Side-chain substitutions in a minibinder and its interface with a Bacteroidota protein

Our target is the NADH:ubiquinone oxidoreductase intermediate-associated protein 30 domain-containing protein from Bacteroidota.

Target sequence: MNYLFGIIILTTLMNRQILFDFNKNADIQGWKIVDDAVMGGISSGSFKLSPDGHGVFEGAVSLENNGGFSLVRYPFDKMKTNKDSKIIIKLKGDGKKYQLRIKDNSSNYYWYISSFATSGDWQEIEIPLQDMYPSFRGRKMDLPNFSKNYIEEIAFLIGNKKAEKFKLIIDKIELN

Starting minibinder: MTREQIKAFSMYLNDYVDQMFEFYGLPTGDDYDSMSDEDKAKADKIIERGLEIAAETVAREAQ

Co-folded model of the target and the binder:
Amino acid sequence: MNYLFGIIILTTLMNRQILFDFNKNADIQGWKIVDDAVMGGISSGSFKLSPDGHGVFEGAVSLENNGGFSLVRYPFDKMKTNKDSKIIIKLKGDGKKYQLRIKDNSSNYYWYISSFATSGDWQEIEIPLQDMYPSFRGRKMDLPNFSKNYIEEIAFLIGNKKAEKFKLIIDKIELN
Amino acid sequence: MTREQIKAFSMYLNDYVDQMFEFYGLPTGDDYDSMSDEDKAKADKIIERGLEIAAETVAREAQ
């Protein structure tokens, strides 16, 4: 009686892919901090695996010397996408706003970006790729939102135009 | 473009934009929204010219 319903549920689960799972044995060597020091800033971030199996992105943002951000980025073997694709993240923030960033090609000059708020509690967020807009140097490019067939890099950024300490805890990242 | 050409394009674009932003005293971070309208106009022209130069350079090197 529920064969069609069961097929729909199974198909949904089969389309869900793990992009990164921060379990206790995760290898986070590929995650790289990029701070505004490349432009003379003094913001500082770190990325660590907690004993509980979480990726912890934390530090301090400074506006000194035309700075104002901290970023952590991760390139990976490309994953297929389509127009209905979304990134699903289980995370615990600190009430601050962050950006999710993706690239279809790690060498491209611009990121596709979407901002998200955090509650201070564990939450699951969903970011449709089609909502992600292209940006270069803080300027929205006059190009379509994400419509590519692959992604191969992801990043998180904090940059709210104020000096602040920050902490973002990430449990799992999936592509659906 | 090939992956090598995309990398070269990005490098040529960023090299030009960095030099011209420094020359005009423009913020070099992700600060576009914070710029005055006058500075945004300069940044826009620089970025558009940088895109042209990067594309022309990659095309020339492919021959």
């Amino acid at each position: 009686m529920n064969y069609l319903f069961g097929i729909i549920i199974l198909t949904t689960l089969m389309n869900r892919q793990i992009l990164f799972d921060f379990n206790k044995n995760a290898d986070i060597q590929g995650w790289k901090i990029v701070d505004d020091a490349v432009m003379g800033g003094i913001s500082s971030g770190s990325f660590k695996l907690s004993p509980d199996g979480h990726g912890v992105f934390e530090g301090a943002v400074s506006l000194e010397n035309n700075g104002g951000f901290s970023l952590v980025r991760y390139p990976f073997d490309k994953m297929k996408t389509n127009k209905d694709s979304k990134i699903i993240i289980k995370l615990k923030g600190d009430g601050k706003k962050y950006q999710l960033r993706i690239k279809d090609n790690s060498s491209n000059y611009y990121w596709y970006i979407s901002s998200f708020a955090t509650s201070g509690d564990w939450q699951e967020i969903e970011i449709p790729l089609q909502d992600m807009y292209p940006s270069f140097r803080g300027r929205k490019m006059d190009l379509p939102n994400f419509s590519k067939n692959y992604i191969e890099e992801i990043a998180f950024l904090i940059g709210n135009k104020k000096a602040e300490k920050f902490k973002l805890i990430i449990d799992k990242i999936e592509l659906n | 473009m090939t992956r090598e050409q995309i990398k070269a394009f990005s490098m040529y674009l960023n090299d030009y934009v960095d030099q011209m932003f420094e020359f005009y005293g423009l913020p070099t971070g992700d600060d576009y929204d914070s710029m005055s309208d006058e500075d945004k106009a300069k940044a826009d022209k620089i970025i558009e010219r940088g895109l042209e130069i990067a594309a022309e350079t990659v095309a020339r090197e492919a021959q």

Every structure and binding effect described here is computed, and none is measured.

We begin with I6→M and E48→D in the binder. The thing to know about this pair is that it greatly weakens the predicted interaction. I6 originally rests against target S107, and E48 forms a salt bridge with target R139. The mutant has no reliable bound structure, and we cannot separate the two effects. The starting design remains our template, the best design so far, on which each mutant is built.

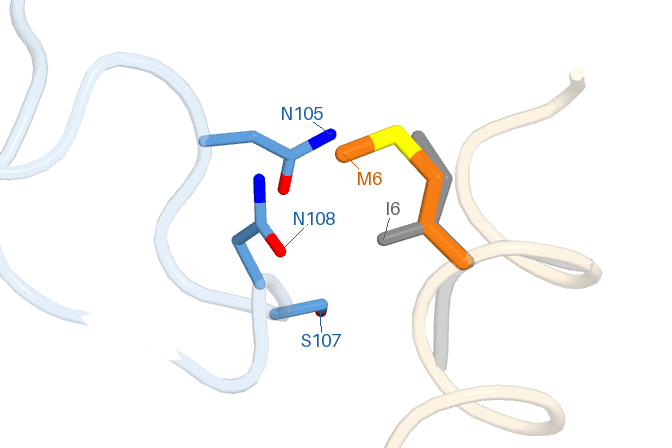
I6→M overlaid on the template's pose near target N105, S107 and N108, with the old side chain gray, the new one orange and target residues blue. Throughout, dashed lines are the polar contacts of just the one model drawn; the description keeps to bonds found in a majority of the models.

With the template as the baseline, D30→E with E48→M sharply lowers predicted affinity. In the template, loop residue D30 pairs with target R101, lies against R137 and G138, and hydrogen-bonds to the G138 backbone. A longer acid might upset that arrangement, while methionine removes the charge facing target R139. Either could explain why no dependable complex emerges.

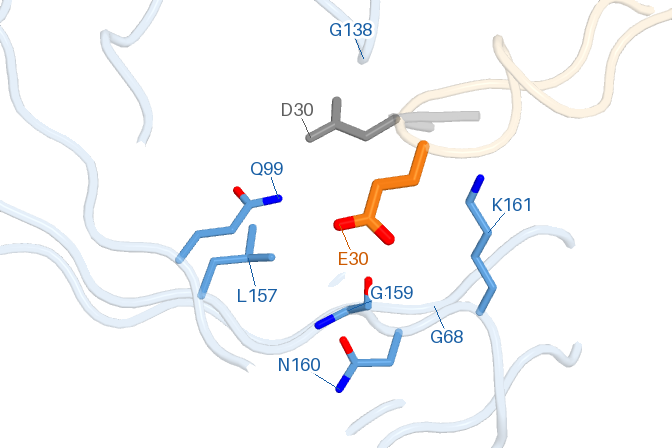
D30→E overlaid on the template's pose, with target residues including Q99, G138 and K161.

Here E48→D, on its own, lowers computed binding by a wide margin. Aspartate keeps the charge that pairs with target R139 but is one carbon shorter, and the mutant cannot be placed with confidence. This template evidently tolerates the substitution poorly, though the contacts do not tell us why.

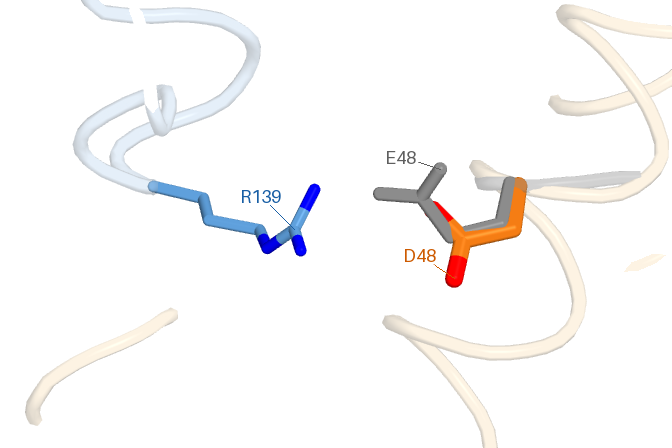
E48→D beside target R139, laid onto the template's pose.

The mutant carrying S10→M and D33→E is predicted to engage the target far less strongly than the template, with no convincing placement. S10, in the binder's first helix, sits against target Y109 and hydrogen-bonds to the backbone of S107 and Y109, whereas D33 only grazes target G138 and K161. Losing the serine hydroxyl seems the likelier cause, but this pair cannot establish that.

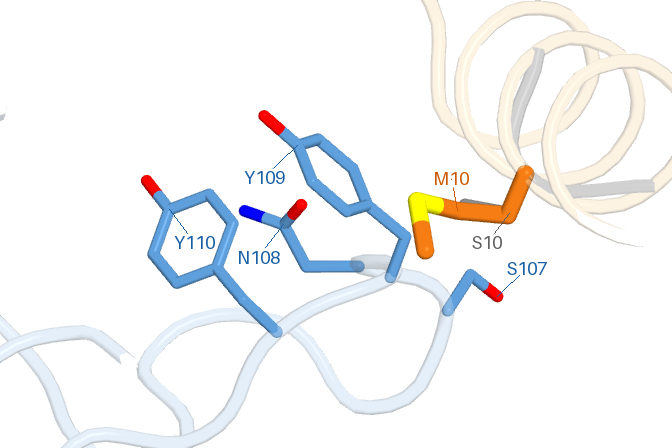
S10→M laid onto the template's pose, with target S107, N108, Y109 and Y110.

What to know about S10→I with L51→M is that the modelled interaction becomes much weaker, leaving no trustworthy pose. Both original residues touch target Y109, one from each helix. Isoleucine adds bulk and cannot make serine's side-chain hydrogen bonds, and methionine reshapes the other contact, so either may spoil the fit around the ring.

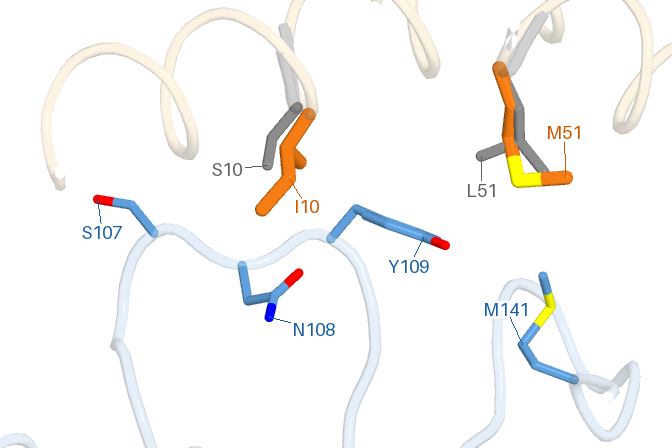
S10→I and L51→M on the template's pose, with target S107, N108, Y109 and M141.

Relative to the template, D18→P greatly lowers expected affinity, and the bound position becomes uncertain. D18 forms a salt bridge from the first helix to target R137. Proline removes the charge and also tends to disrupt helices, so the damage could be electrostatic, structural or both.

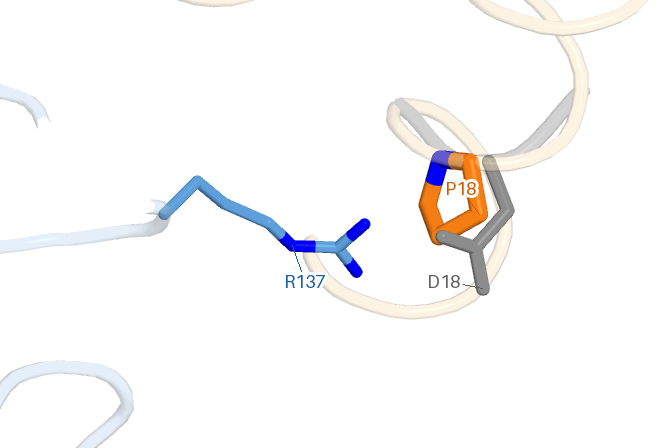
D18→P overlaid on the template's pose beside target R137.

Here E48→M alone lowers predicted binding steeply, and no reliable complex is found. Methionine is long and flexible like glutamate, but it cannot form the salt bridge to target R139. That suggests the negative charge matters at this position.

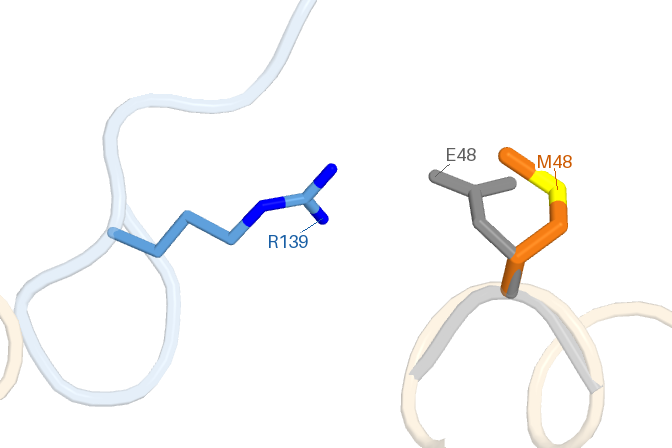
E48→M and target R139, shown in the template's pose.

The T28→V, I47→Q mutant is modelled as engaging far less strongly than the template, without a clear binding mode. Loop residue T28 only brushes target M39 and R137, while I47, in the second helix, leans on target F136. A polar amide is plausibly a poorer partner for that phenyl ring, although the valine may contribute too. We are still on the starting design.

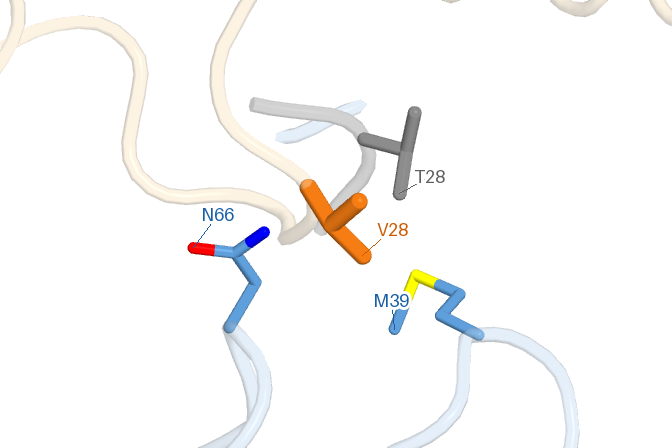
T28→V laid onto the template's pose, with target M39 and N66.

The thing to know about K7→H with S34→D is that it strengthens the predicted interaction. Binder position 7 hardly reaches target S107 with either side chain. At position 34, however, a glancing contact with target K161 becomes close packing and a salt bridge. The new charge pair is the likely explanation, and both substitutions go into the template.

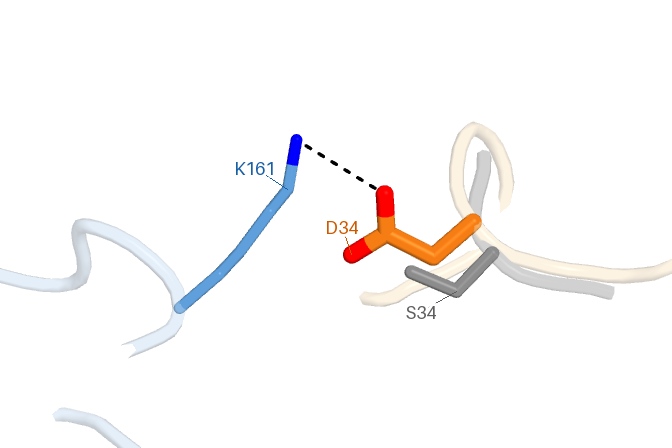
S34→D beside target K161.

Against this new template, I47→Y with L51→I greatly lowers computed affinity, and the pose is unresolved. In the template, I47 nestles against target F136 and R139, and L51 against target Y109. Tyrosine is much larger, and isoleucine branches closer to the backbone than leucine, so either could be a mismatch in shape. We keep neither.

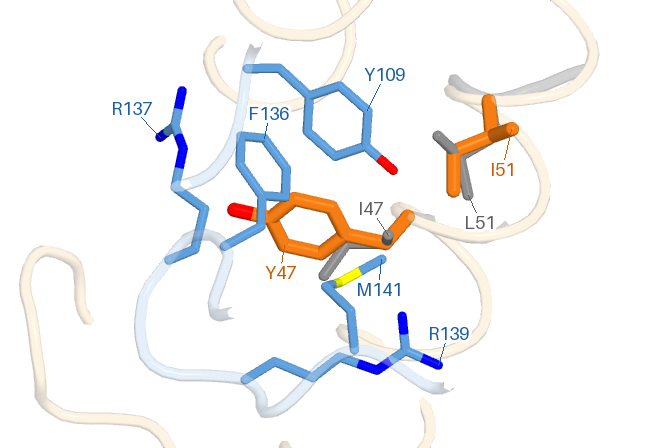
I47→Y and L51→I on the template's pose, with target Y109, F136, R137, R139 and M141.

Here D44→Q lowers modelled binding severely. D44 sits one helical turn from E48, and both binder acids form salt bridges with target R139. Glutamine is neutral and longer, and with it the binder has no dependable placement. The cause could be the lost charge, the added length or both.

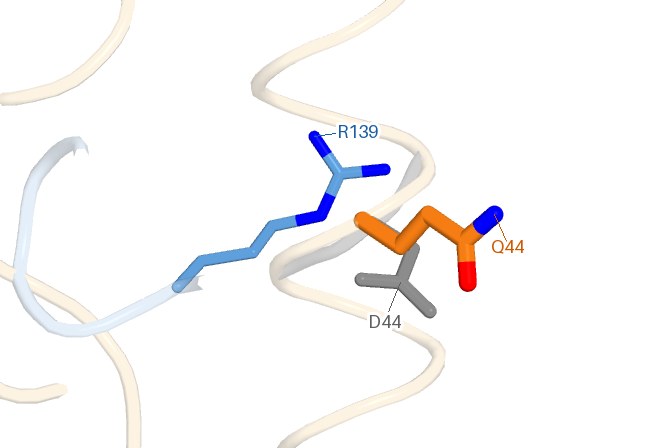
D44→Q overlaid on the template's pose beside target R139.

The H7→K mutant is predicted to engage the target about as strongly as the template. The restored lysine rests against target S107, which histidine only skims, but brings no clear benefit. Because this mutant differs from the start only by S34→D, we can now credit the earlier gain to that aspartate. The template keeps H7.

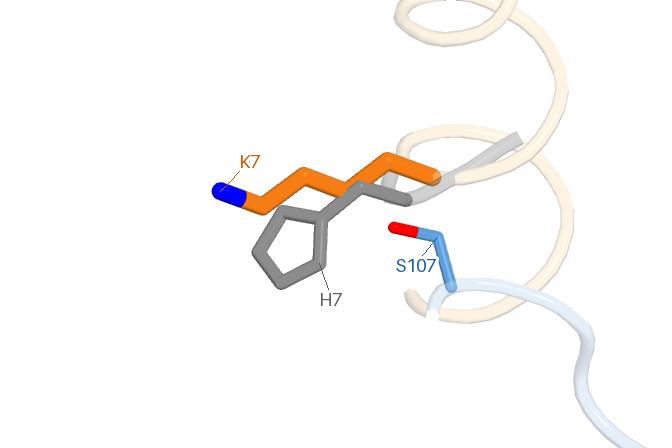
H7→K beside target S107.

The point about D34→L with L51→A is that it greatly weakens the computed interaction. Leucine at 34 still touches target K161 but loses the salt bridge, and alanine at 51 gives up target Y109 without finding another steady partner. Binder V17 picks up a contact with target R137, which evidently does not compensate. Either loss could be responsible, and the template stays.

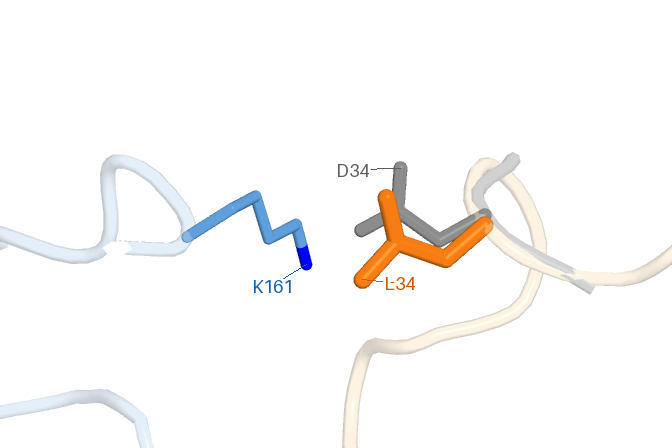
D34→L beside target K161.

Taking the template as the baseline, D44→E sharply lowers predicted affinity. The charge that pairs with target R139 is retained, yet no credible bound structure results. Glutamate and glutamine both extend the side chain by one carbon and both fare badly, so this position appears to need aspartate's short reach.

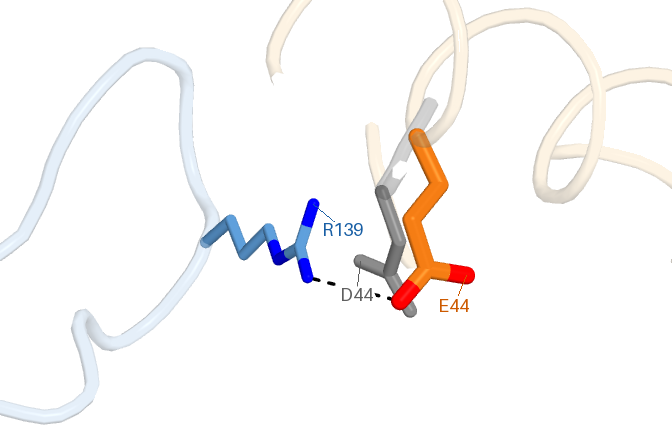
D44→E beside target R139.

Here F9→I lowers expected binding a great deal and leaves the pose in doubt. The binder's F9 lies against target Y109. A flat aromatic ring probably offers that tyrosine a surface that the smaller, branched isoleucine cannot reproduce.

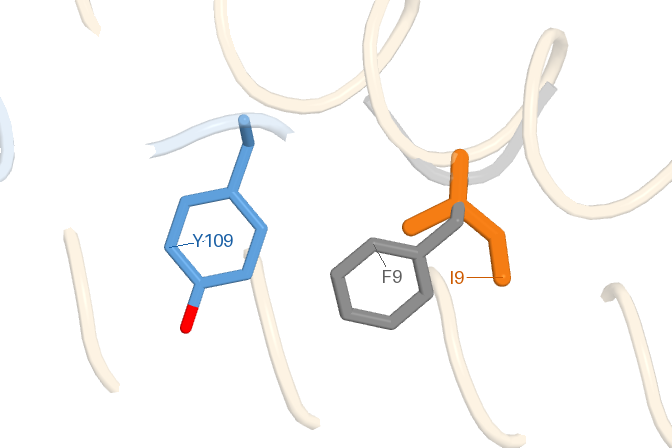
F9→I and target Y109, shown in the template's pose.

The mutant with T28→L and E52→K is computed to engage far less strongly than the template, with no reliable placement. T28 makes only faint contact with target M39 and R137, and E52 has no consistent target partner, so the contacts do not explain this result. We keep neither substitution.

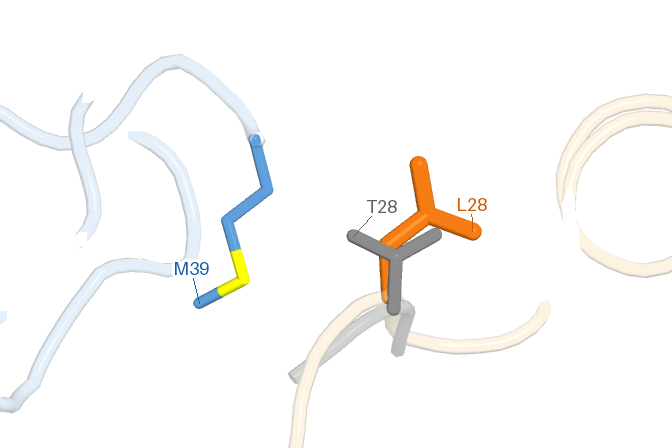
T28→L laid onto the template's pose near target M39.

The thing to know about S10→A is that it greatly weakens the predicted interaction, with no convincing complex. Alanine removes only the hydroxyl of a serine that hydrogen-bonds to the target backbone at S107 and Y109. Added bulk cannot be the explanation, so the hydroxyl itself seems important, which also fits the methionine and isoleucine mutants.

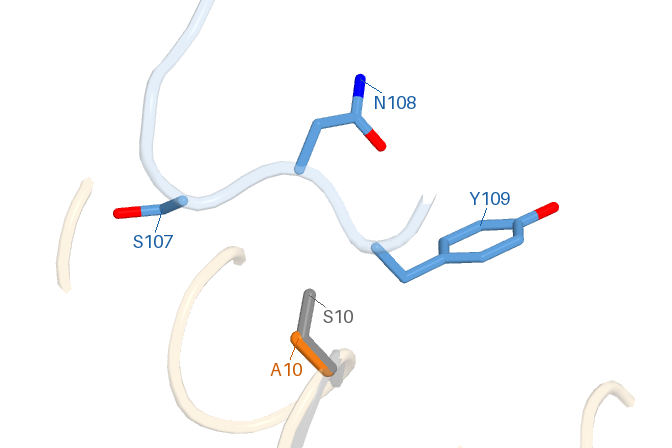
S10→A on the template's pose, with target S107, N108 and Y109.

Compared with the template, T2→S with I6→M raises predicted affinity. Binder position 2 has no lasting target contact before or after. I6 touches only target S107, whereas M6 spreads across N105, S107 and N108. That broader contact is a plausible cause, though the two substitutions are not separated. Both join the template. Recall that I6→M previously came with E48→D, which alone was enough to produce a large loss.

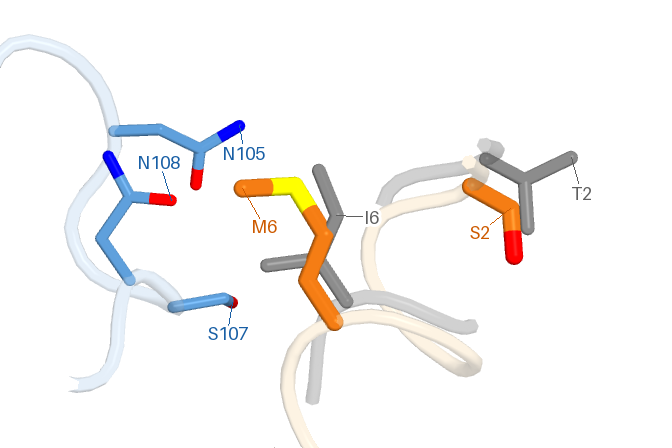
I6→M and T2→S, with target N105, S107 and N108.

Here E48→D, made on the updated template, raises computed binding, and we keep it. Aspartate forms a salt bridge with target R139 just as glutamate does, so the contacts do not account for the gain. The same substitution fares very poorly on the starting design. Perhaps the added contacts at binder positions 6 and 34 steady the complex enough for a shorter, less flexible acid to become useful.

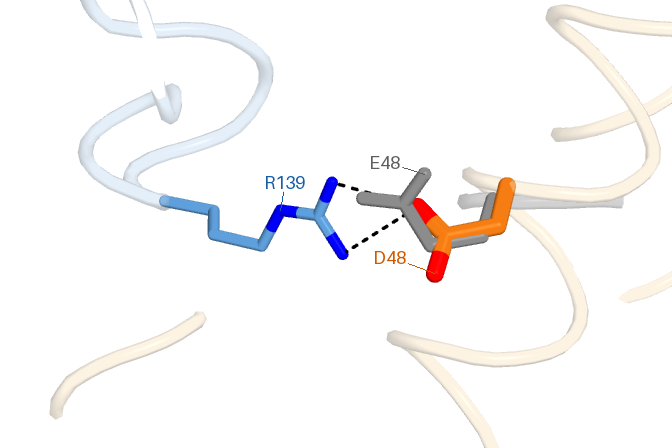
E48→D beside target R139.

The best design overall carries T2→S, I6→M, K7→H, S34→D and E48→D. It is predicted to bind far better than the start, and its interface is modelled with confidence.

Final minibinder: MSREQMHAFSMYLNDYVDQMFEFYGLPTGDDYDDMSDEDKAKADKIIDRGLEIAAETVAREAQ

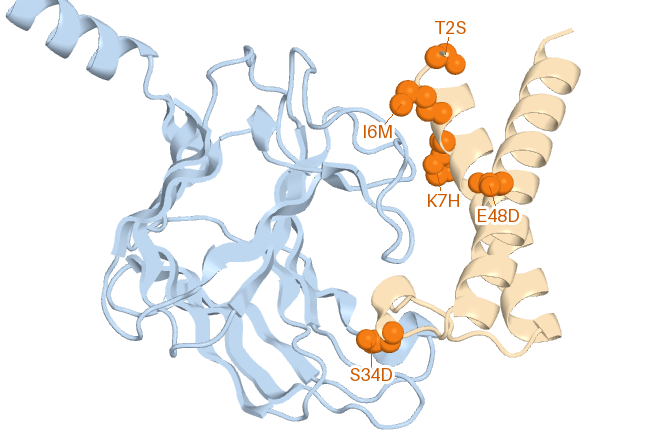
The whole final complex, with the target pale blue, the binder pale orange and side chains that differ from the start as orange spheres.

So what does this target want? The predictions favor acids facing its basic side chains: binder D18 for target R137, D30 for R101, D34 for K161, and D44 and D48 together for R139. Position 44 prefers aspartate, while the better acid at 48 depends on the rest of the binder. Binder R3, never varied, supplies the opposite charge for target E152.

They also favor well-fitted hydrophobic side chains around target Y109 and F136, supplied by the binder's aromatic F9 and aliphatic L13, I47 and L51, with serine at position 10 and probably methionine at 6. Binder N14 and Y32 add contacts along the target loop from F136 to R139, but are untested. Position 7 accepts lysine or histidine. The predictions argue against neutralizing the interface acids, lengthening D44, putting proline at 18, removing the S10 hydroxyl, or reshaping the side chains that meet the target's two aromatic rings.